The target is the bacterial divalent-cation tolerance protein CutA.

Target sequence: MTNGGPALVVLVTVPSDAQAVELGQRLVDERLAACVNVVPGITSIFMWEGRREEAAETLLLIKTRREGYPALQQRILELHPYSVPEILALAVVEGSPAYLQWVRDSVPVEGR

Starting binder: RHMSPEAREIDVIDQRAVALIEAGPGADQAEKAEVLRLIREIKPKIAGQKKYDFLYDLLSKFERRLEAQ

Co-folded model of the target and the binder:
């Protein structure tokens, strides 16, 4: 019960800084994320339908706990303006103990 | 890009609103009036739709900020 998986950093891209801030605020308010960093000014380069595309986007770094990830992913899928949004979770292998505890406390889940 | 027509329209409004807010008191008043008109036109089209909840709130924030300016 108390030995849930690691904290996660979840990478999400959105079209604009304003949308990133609004989404991040909502995720924190709904206690699906402990913290969201908004990283403006990214350039996304990818192949789409046989062509190389470039897009200006904004990156969110979402800190959450593993046990809360399914709810977080579902909420992002409901809200995200893209039909196939980028949502990637990276496990935090080490972090300062006080910060990691704060992340867990910020994201309540059943059985906690 | 795989955005609905509404989401694409909102993305354009977003960029225009941010530019006006950043300009502050010196903002182009005709552009401000047009962006406010566009916000007021699209909000009813997306109102009450769960998938647009945060975009609706974003547009409401832009509207309030531009009206105050």

All structures and binding outcomes here are computed predictions rather than measurements.

Does lysine in place of Phe54, in the binder's third helix, reduce its affinity for CutA? The starting design, our first incumbent, has no reliable placement on the target, so what its residues touch is unknown.

Prediction: Yes, it reduces the expected affinity. The variant has no reliable placement either, so contacts cannot explain the drop.

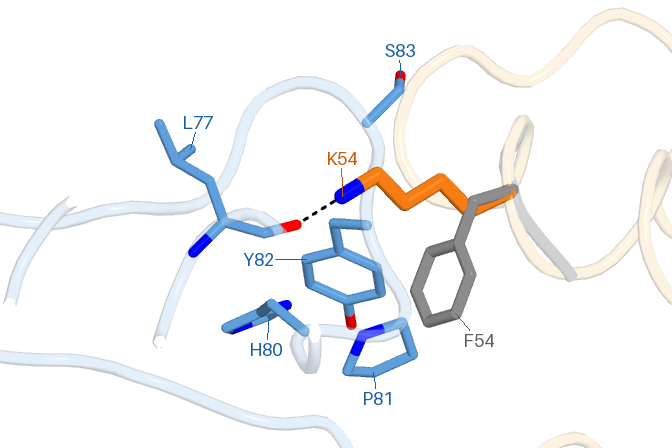
Lysine (orange) in place of Phe54 (gray), with the old binder laid onto the new pose and target residues including His80, Pro81 and Tyr82 in blue. Throughout, dashed lines are the polar contacts of just the one model drawn; the text counts only contacts that most of the models share.

How would tyrosine in place of Arg1, in the binder's opening loop, change the interaction with the target?

Prediction: It would weaken the modelled interaction. An aromatic ring replaces a positive charge, but without a trustworthy pose the loss cannot be traced to any contact.

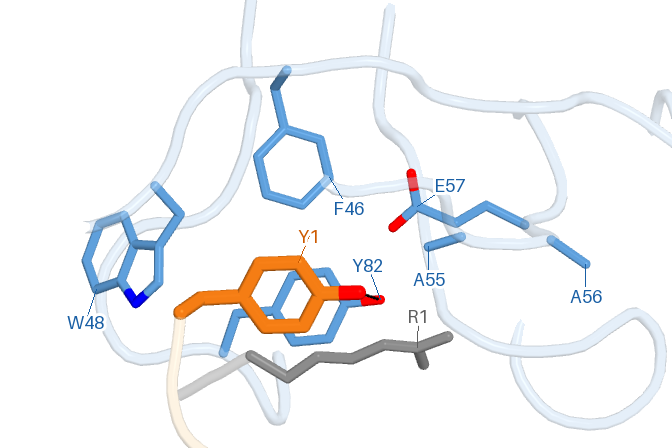
Tyrosine in place of Arg1, with target Phe46, Trp48, Glu57 and Tyr82.

How would tyrosine in place of Met3, in the same loop, change the binder's engagement with CutA?

Prediction: It weakens predicted engagement. Tyrosine is bulkier and less flexible than methionine, though the pose remains too uncertain to say whether that matters.

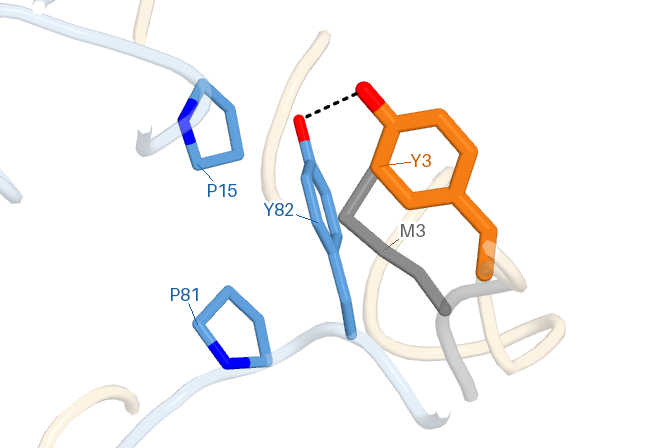
Tyrosine in place of Met3, with target Pro15, Pro81 and Tyr82.

Relative to the incumbent, is a design with threonine in place of the loop residue His2 a tighter or a looser binder?

Prediction: Neither; computed affinity is about the same. The binder still finds no settled position, and histidine stays.

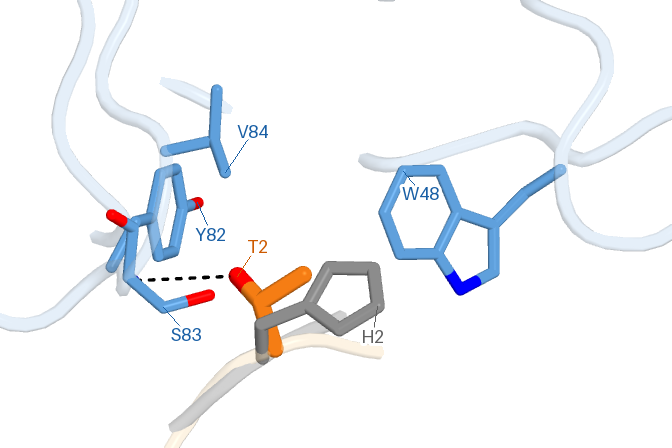
Threonine in place of His2, with target Trp48, Tyr82, Ser83 and Val84.

Does leucine in place of Asp53, in the third helix, reduce the binder's affinity?

Prediction: Yes, predicted affinity falls. Trading an acid for a hydrophobic side chain leaves the placement unresolved, with no contacts to suggest a cause.

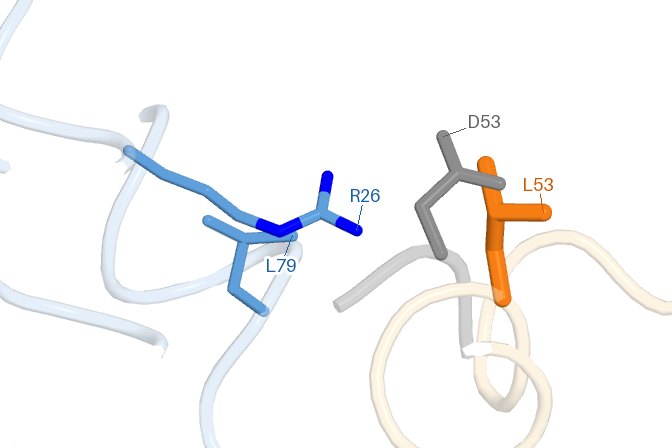
Leucine in place of Asp53, with target Arg26 and Leu79.

How would glutamate in place of the binder's Phe54 change the interaction?

Prediction: It would weaken the computed interaction, again without a dependable pose. Both a positive and a negative charge fare worse here, which suggests that the position prefers a nonpolar side chain.

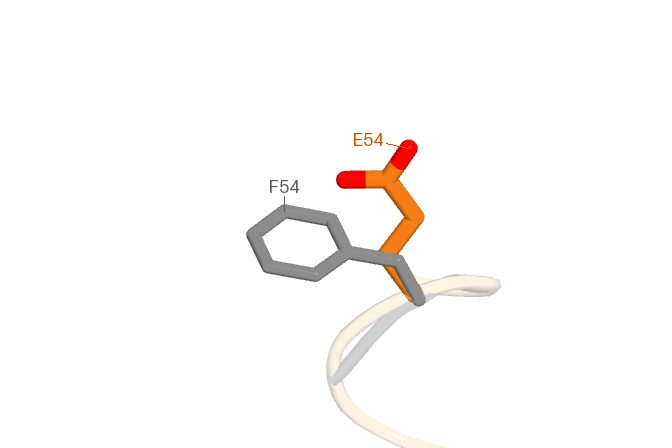
Glutamate in place of Phe54, with the old binder laid onto the new pose and no target residue near enough to draw.

How would leucine in place of Asp11, in the first helix, change the binder's engagement?

Prediction: It greatly strengthens modelled engagement, and this design becomes the incumbent. The binder now takes a well-defined position, with Leu11 resting against target Pro15. Proline's ring offers a nonpolar surface, which probably suits leucine much better than a carboxylate that must shed water to approach it.

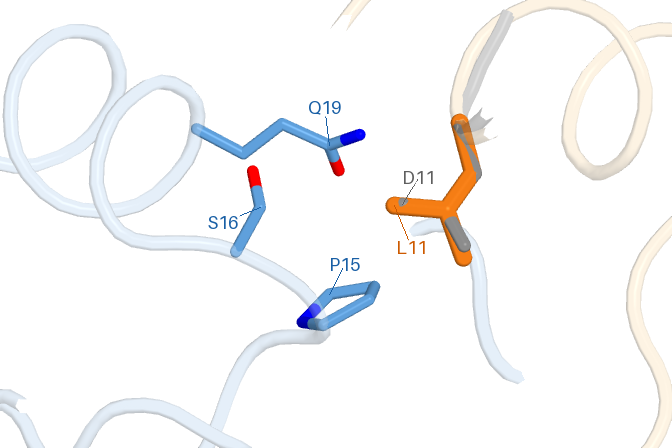
Leucine in place of Asp11, with target Pro15, Ser16 and Gln19.

Is a design with methionine in place of Arg1 a tighter or a looser binder than the incumbent? The arginine lies against target Phe46, Glu57 and Tyr82 and forms a salt bridge with that glutamate.

Prediction: Looser, as modelled. Methionine keeps the aromatic neighbours but loses Glu57, and elsewhere binder Phe54 loses contact with target Arg26. Arginine seems to do double duty, laying its long chain against the rings while its charged tip pairs with the acid.

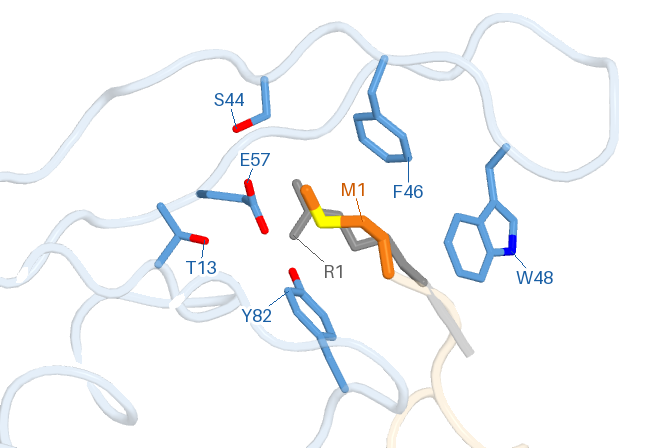
Methionine in place of Arg1, with target Ser44, Phe46, Glu57 and Tyr82.

Does asparagine in place of His2 reduce the binder's affinity? The histidine leans on target Trp48, hydrogen-bonds to Trp48 and Glu49, and makes a backbone-to-backbone hydrogen bond with Ser83.

Prediction: No, it leaves expected affinity about as it is, and the incumbent stands. Asparagine gives up Trp48 and Glu49 but keeps the backbone link and adds further hydrogen bonding to Ser83. Since threonine was also neutral, the main chain may matter more here than the side chain.

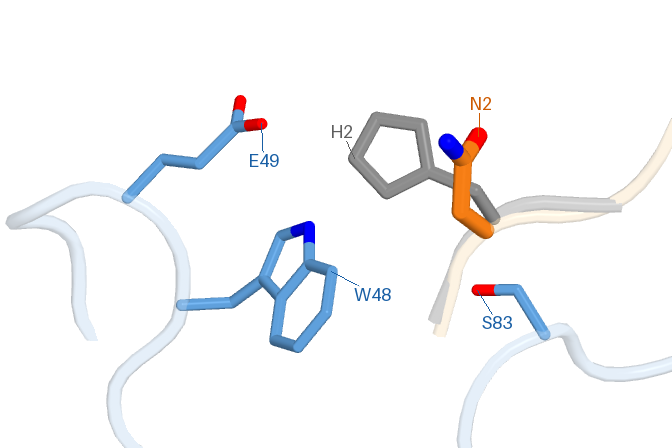
Asparagine in place of His2, with target Trp48, Glu49 and Ser83.

How would leucine in place of the binder's Phe54 change the interaction? In the incumbent, the ring touches target Gln19, Glu22, Leu23, Arg26, Leu79 and Pro81.

Prediction: It would strengthen the predicted interaction, and the substitution is carried forward. Leu54 nestles against just Glu22, Leu23 and Leu79, while binder Lys50 gains a salt bridge to target Glu78. A smaller side chain that is still hydrophobic may seat more comfortably against the target's leucines, even though it reaches fewer neighbours.

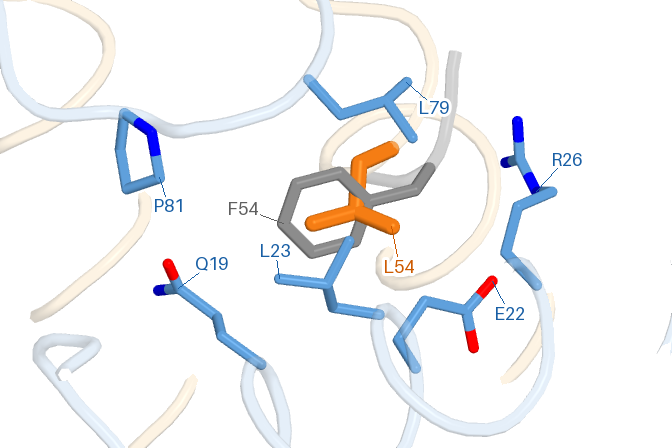
Leucine in place of Phe54, with target Gln19, Glu22, Leu23, Arg26, Leu79 and Pro81.

How would isoleucine in place of Lys50 change the binder's engagement? This loop lysine makes the salt bridge to target Glu78.

Prediction: It strengthens computed engagement, giving a new incumbent. Ile50 only grazes target Arg75, Glu78 and Leu79, so the contacts do not explain the gain. Exposed salt bridges are often worth little, because water competes for both partners, and this one is apparently dispensable.

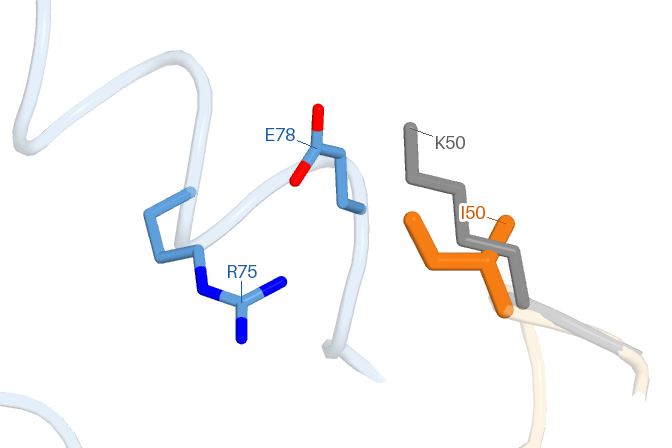
Isoleucine in place of Lys50, with target Arg75 and Glu78.

Relative to the incumbent, does alanine in place of Asp14 make a tighter or a looser binder? From the first helix, the aspartate hydrogen-bonds to target Ser16 and Gln19.

Prediction: Far looser, as computed, and the binder no longer has a reliable placement. Alanine's methyl group cannot accept hydrogen bonds, so the likely cause is the loss of a polar anchor one helical turn from Leu11.

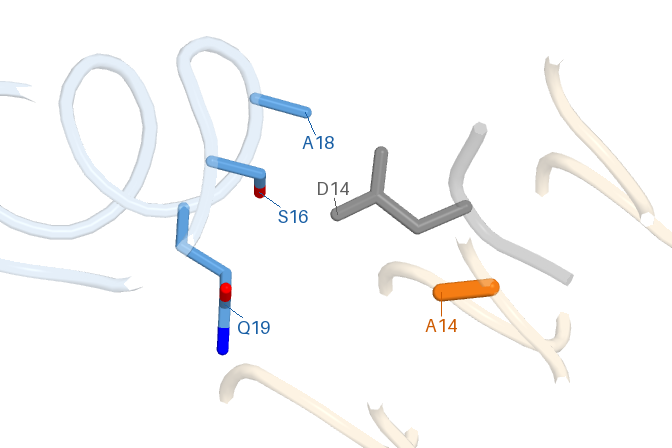
Alanine in place of Asp14, with target Ser16, Ala18 and Gln19.

Does isoleucine in place of Asp53 reduce the binder's affinity? The aspartate makes only glancing contact with target Arg26 and Leu79.

Prediction: Yes, it reduces modelled affinity. Isoleucine sits more fully against Leu79, yet it fares worse, as leucine did earlier. A negative charge near Arg26 may be worth more than extra hydrophobic contact.

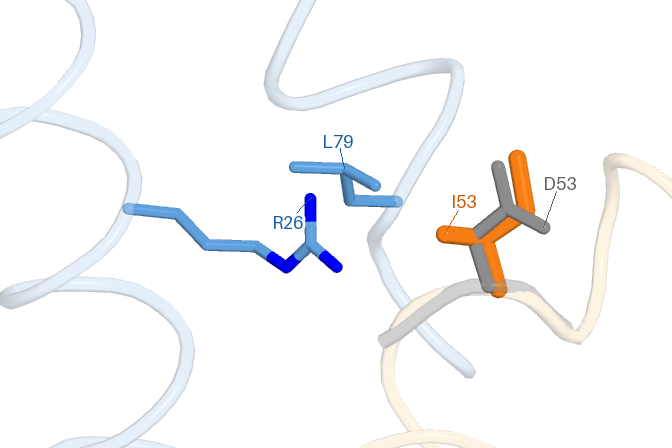
Isoleucine in place of Asp53, with target Arg26 and Leu79.

How would glutamate in place of Lys51 change the interaction? This binder loop residue just brushes target Glu78 and Leu79.

Prediction: It would weaken the expected interaction. Glutamate makes the same faint contacts, so the cause may be electrostatic: a positive charge near Glu78 has become a negative one.

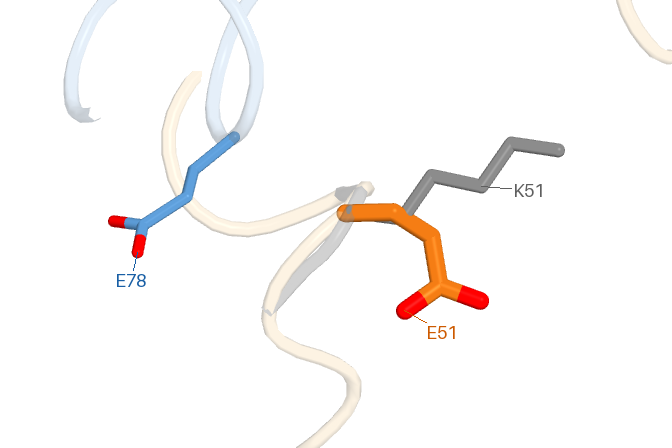
Glutamate in place of Lys51, with target Glu78.

How would glutamate in place of Asp53, which lightly touches target Arg26 and Leu79, change the binder's engagement?

Prediction: It leaves predicted engagement essentially unchanged, so aspartate stays. Glu53 lies against Arg26 and Leu79, forms salt bridges with target Arg26 and Arg75, and adds a backbone hydrogen bond with Arg26. Keeping the charge seems to be what counts, and the cost of ordering a longer side chain may offset the added contacts.

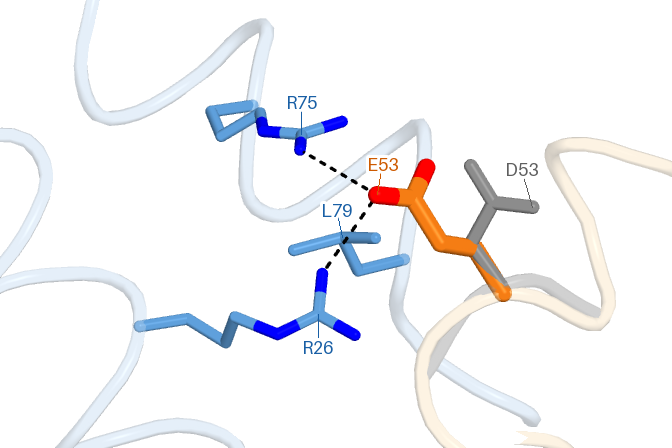
Glutamate in place of Asp53, with target Arg26, Arg75 and Leu79.

Is a design with tyrosine in place of Ala7 a tighter or a looser binder than the incumbent? The alanine, in the first helix, scarcely reaches target Pro81.

Prediction: It is expected to be looser. Tyrosine does press against Pro81, but a backbone hydrogen bond between binder His2 and target Ser83 disappears. The large ring may nudge the opening loop out of position.

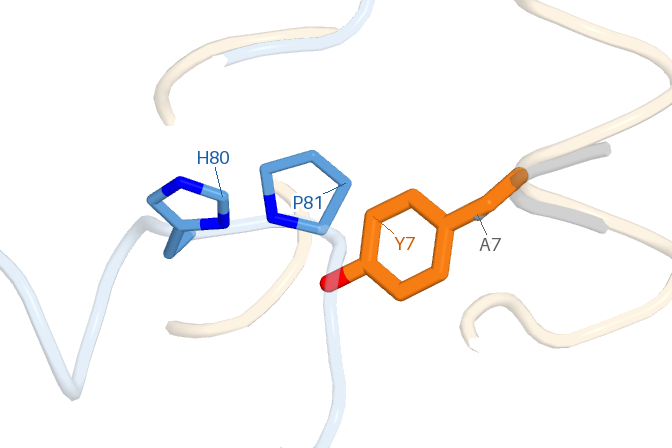
Tyrosine in place of Ala7, with target His80 and Pro81.

Does isoleucine in place of Leu11, which rests on target Pro15, reduce the binder's affinity?

Prediction: Yes, computed affinity falls sharply. Isoleucine also rests on Pro15, so the contacts alone do not account for this. It branches closer to the backbone and is less favorable in helices, which suggests that shape matters here as well as hydrophobicity.

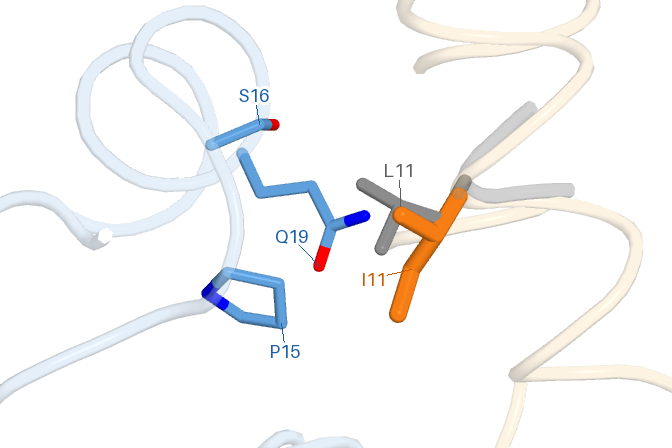
Isoleucine in place of Leu11, with target Pro15, Ser16 and Gln19.

How would glutamate in place of the binder's Leu54 change the interaction? The leucine sits against target Glu22, Leu23 and Leu79.

Prediction: It would greatly weaken the modelled interaction, leaving no dependable pose. In the incumbent's arrangement, glutamate would face hydrophobic leucines and the like charge of Glu22. That probable mismatch fits the earlier results for charged residues at this position.

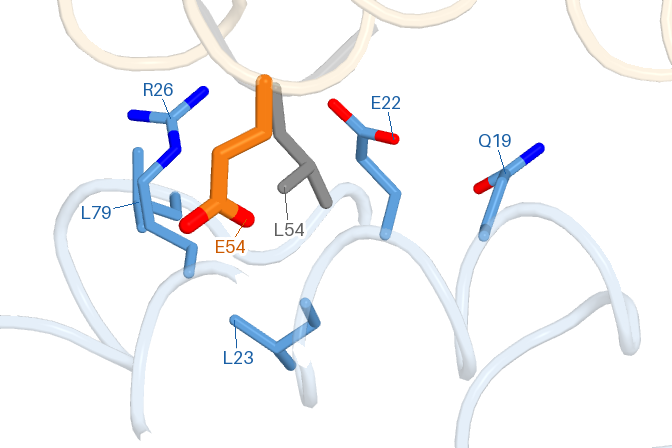
Glutamate in place of Leu54, with the variant laid onto the incumbent's pose beside target Gln19, Glu22, Leu23, Arg26 and Leu79.

The best design in the series carries leucine in place of Asp11, isoleucine in place of Lys50 and leucine in place of Phe54. It ranks far above the start and has a confidently predicted interface.

Final binder: RHMSPEAREILVIDQRAVALIEAGPGADQAEKAEVLRLIREIKPKIAGQIKYDLLYDLLSKFERRLEAQ

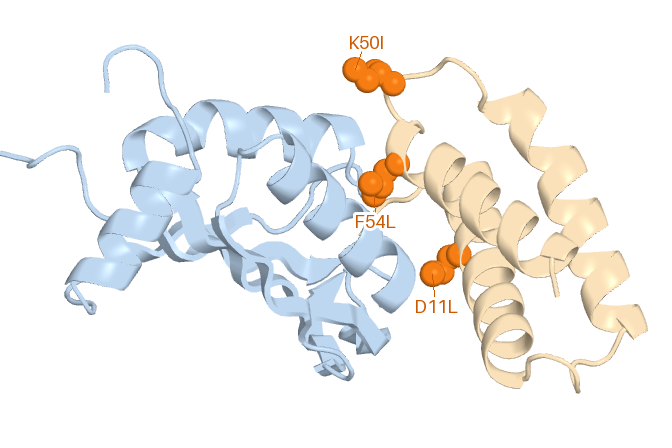
The final complex, with CutA in pale blue, the binder in pale orange and the side chains that differ from the start as orange spheres.

The predictions favor a binder with leucine at both 11 and 54, the first meeting target Pro15 and the second meeting Glu22, Leu23 and Leu79. They also favor a hydrogen-bond acceptor at binder position 14, where aspartate engages target Ser16 and Gln19. Along the third helix, binder Leu55 and Leu58 cover the surface around target Gln19, while Asp57 and Lys61 pair with target Arg26 and Glu22 respectively, although no substitution tests these binder residues.

In the binder's opening loop, the predictions prefer Arg1, which bridges to target Glu57 and lies against Phe46 and Tyr82, and Met3, which rests on target Pro81 and Tyr82. Binder position 2 bonds to target Ser83 through its backbone and tolerates the other polar residues tried. At the edge of the interface, either acid serves at binder position 53, and isoleucine outranks lysine at 50.

The binder substitutions to avoid, as modelled, are a charge at 54, aspartate or isoleucine at 11, alanine at 14, a hydrophobic residue at 53, glutamate at 51, methionine at 1, and tyrosine at 1, 3 or 7. On this surface, the predictions reward well-matched shape and charge more consistently than they reward extra contacts.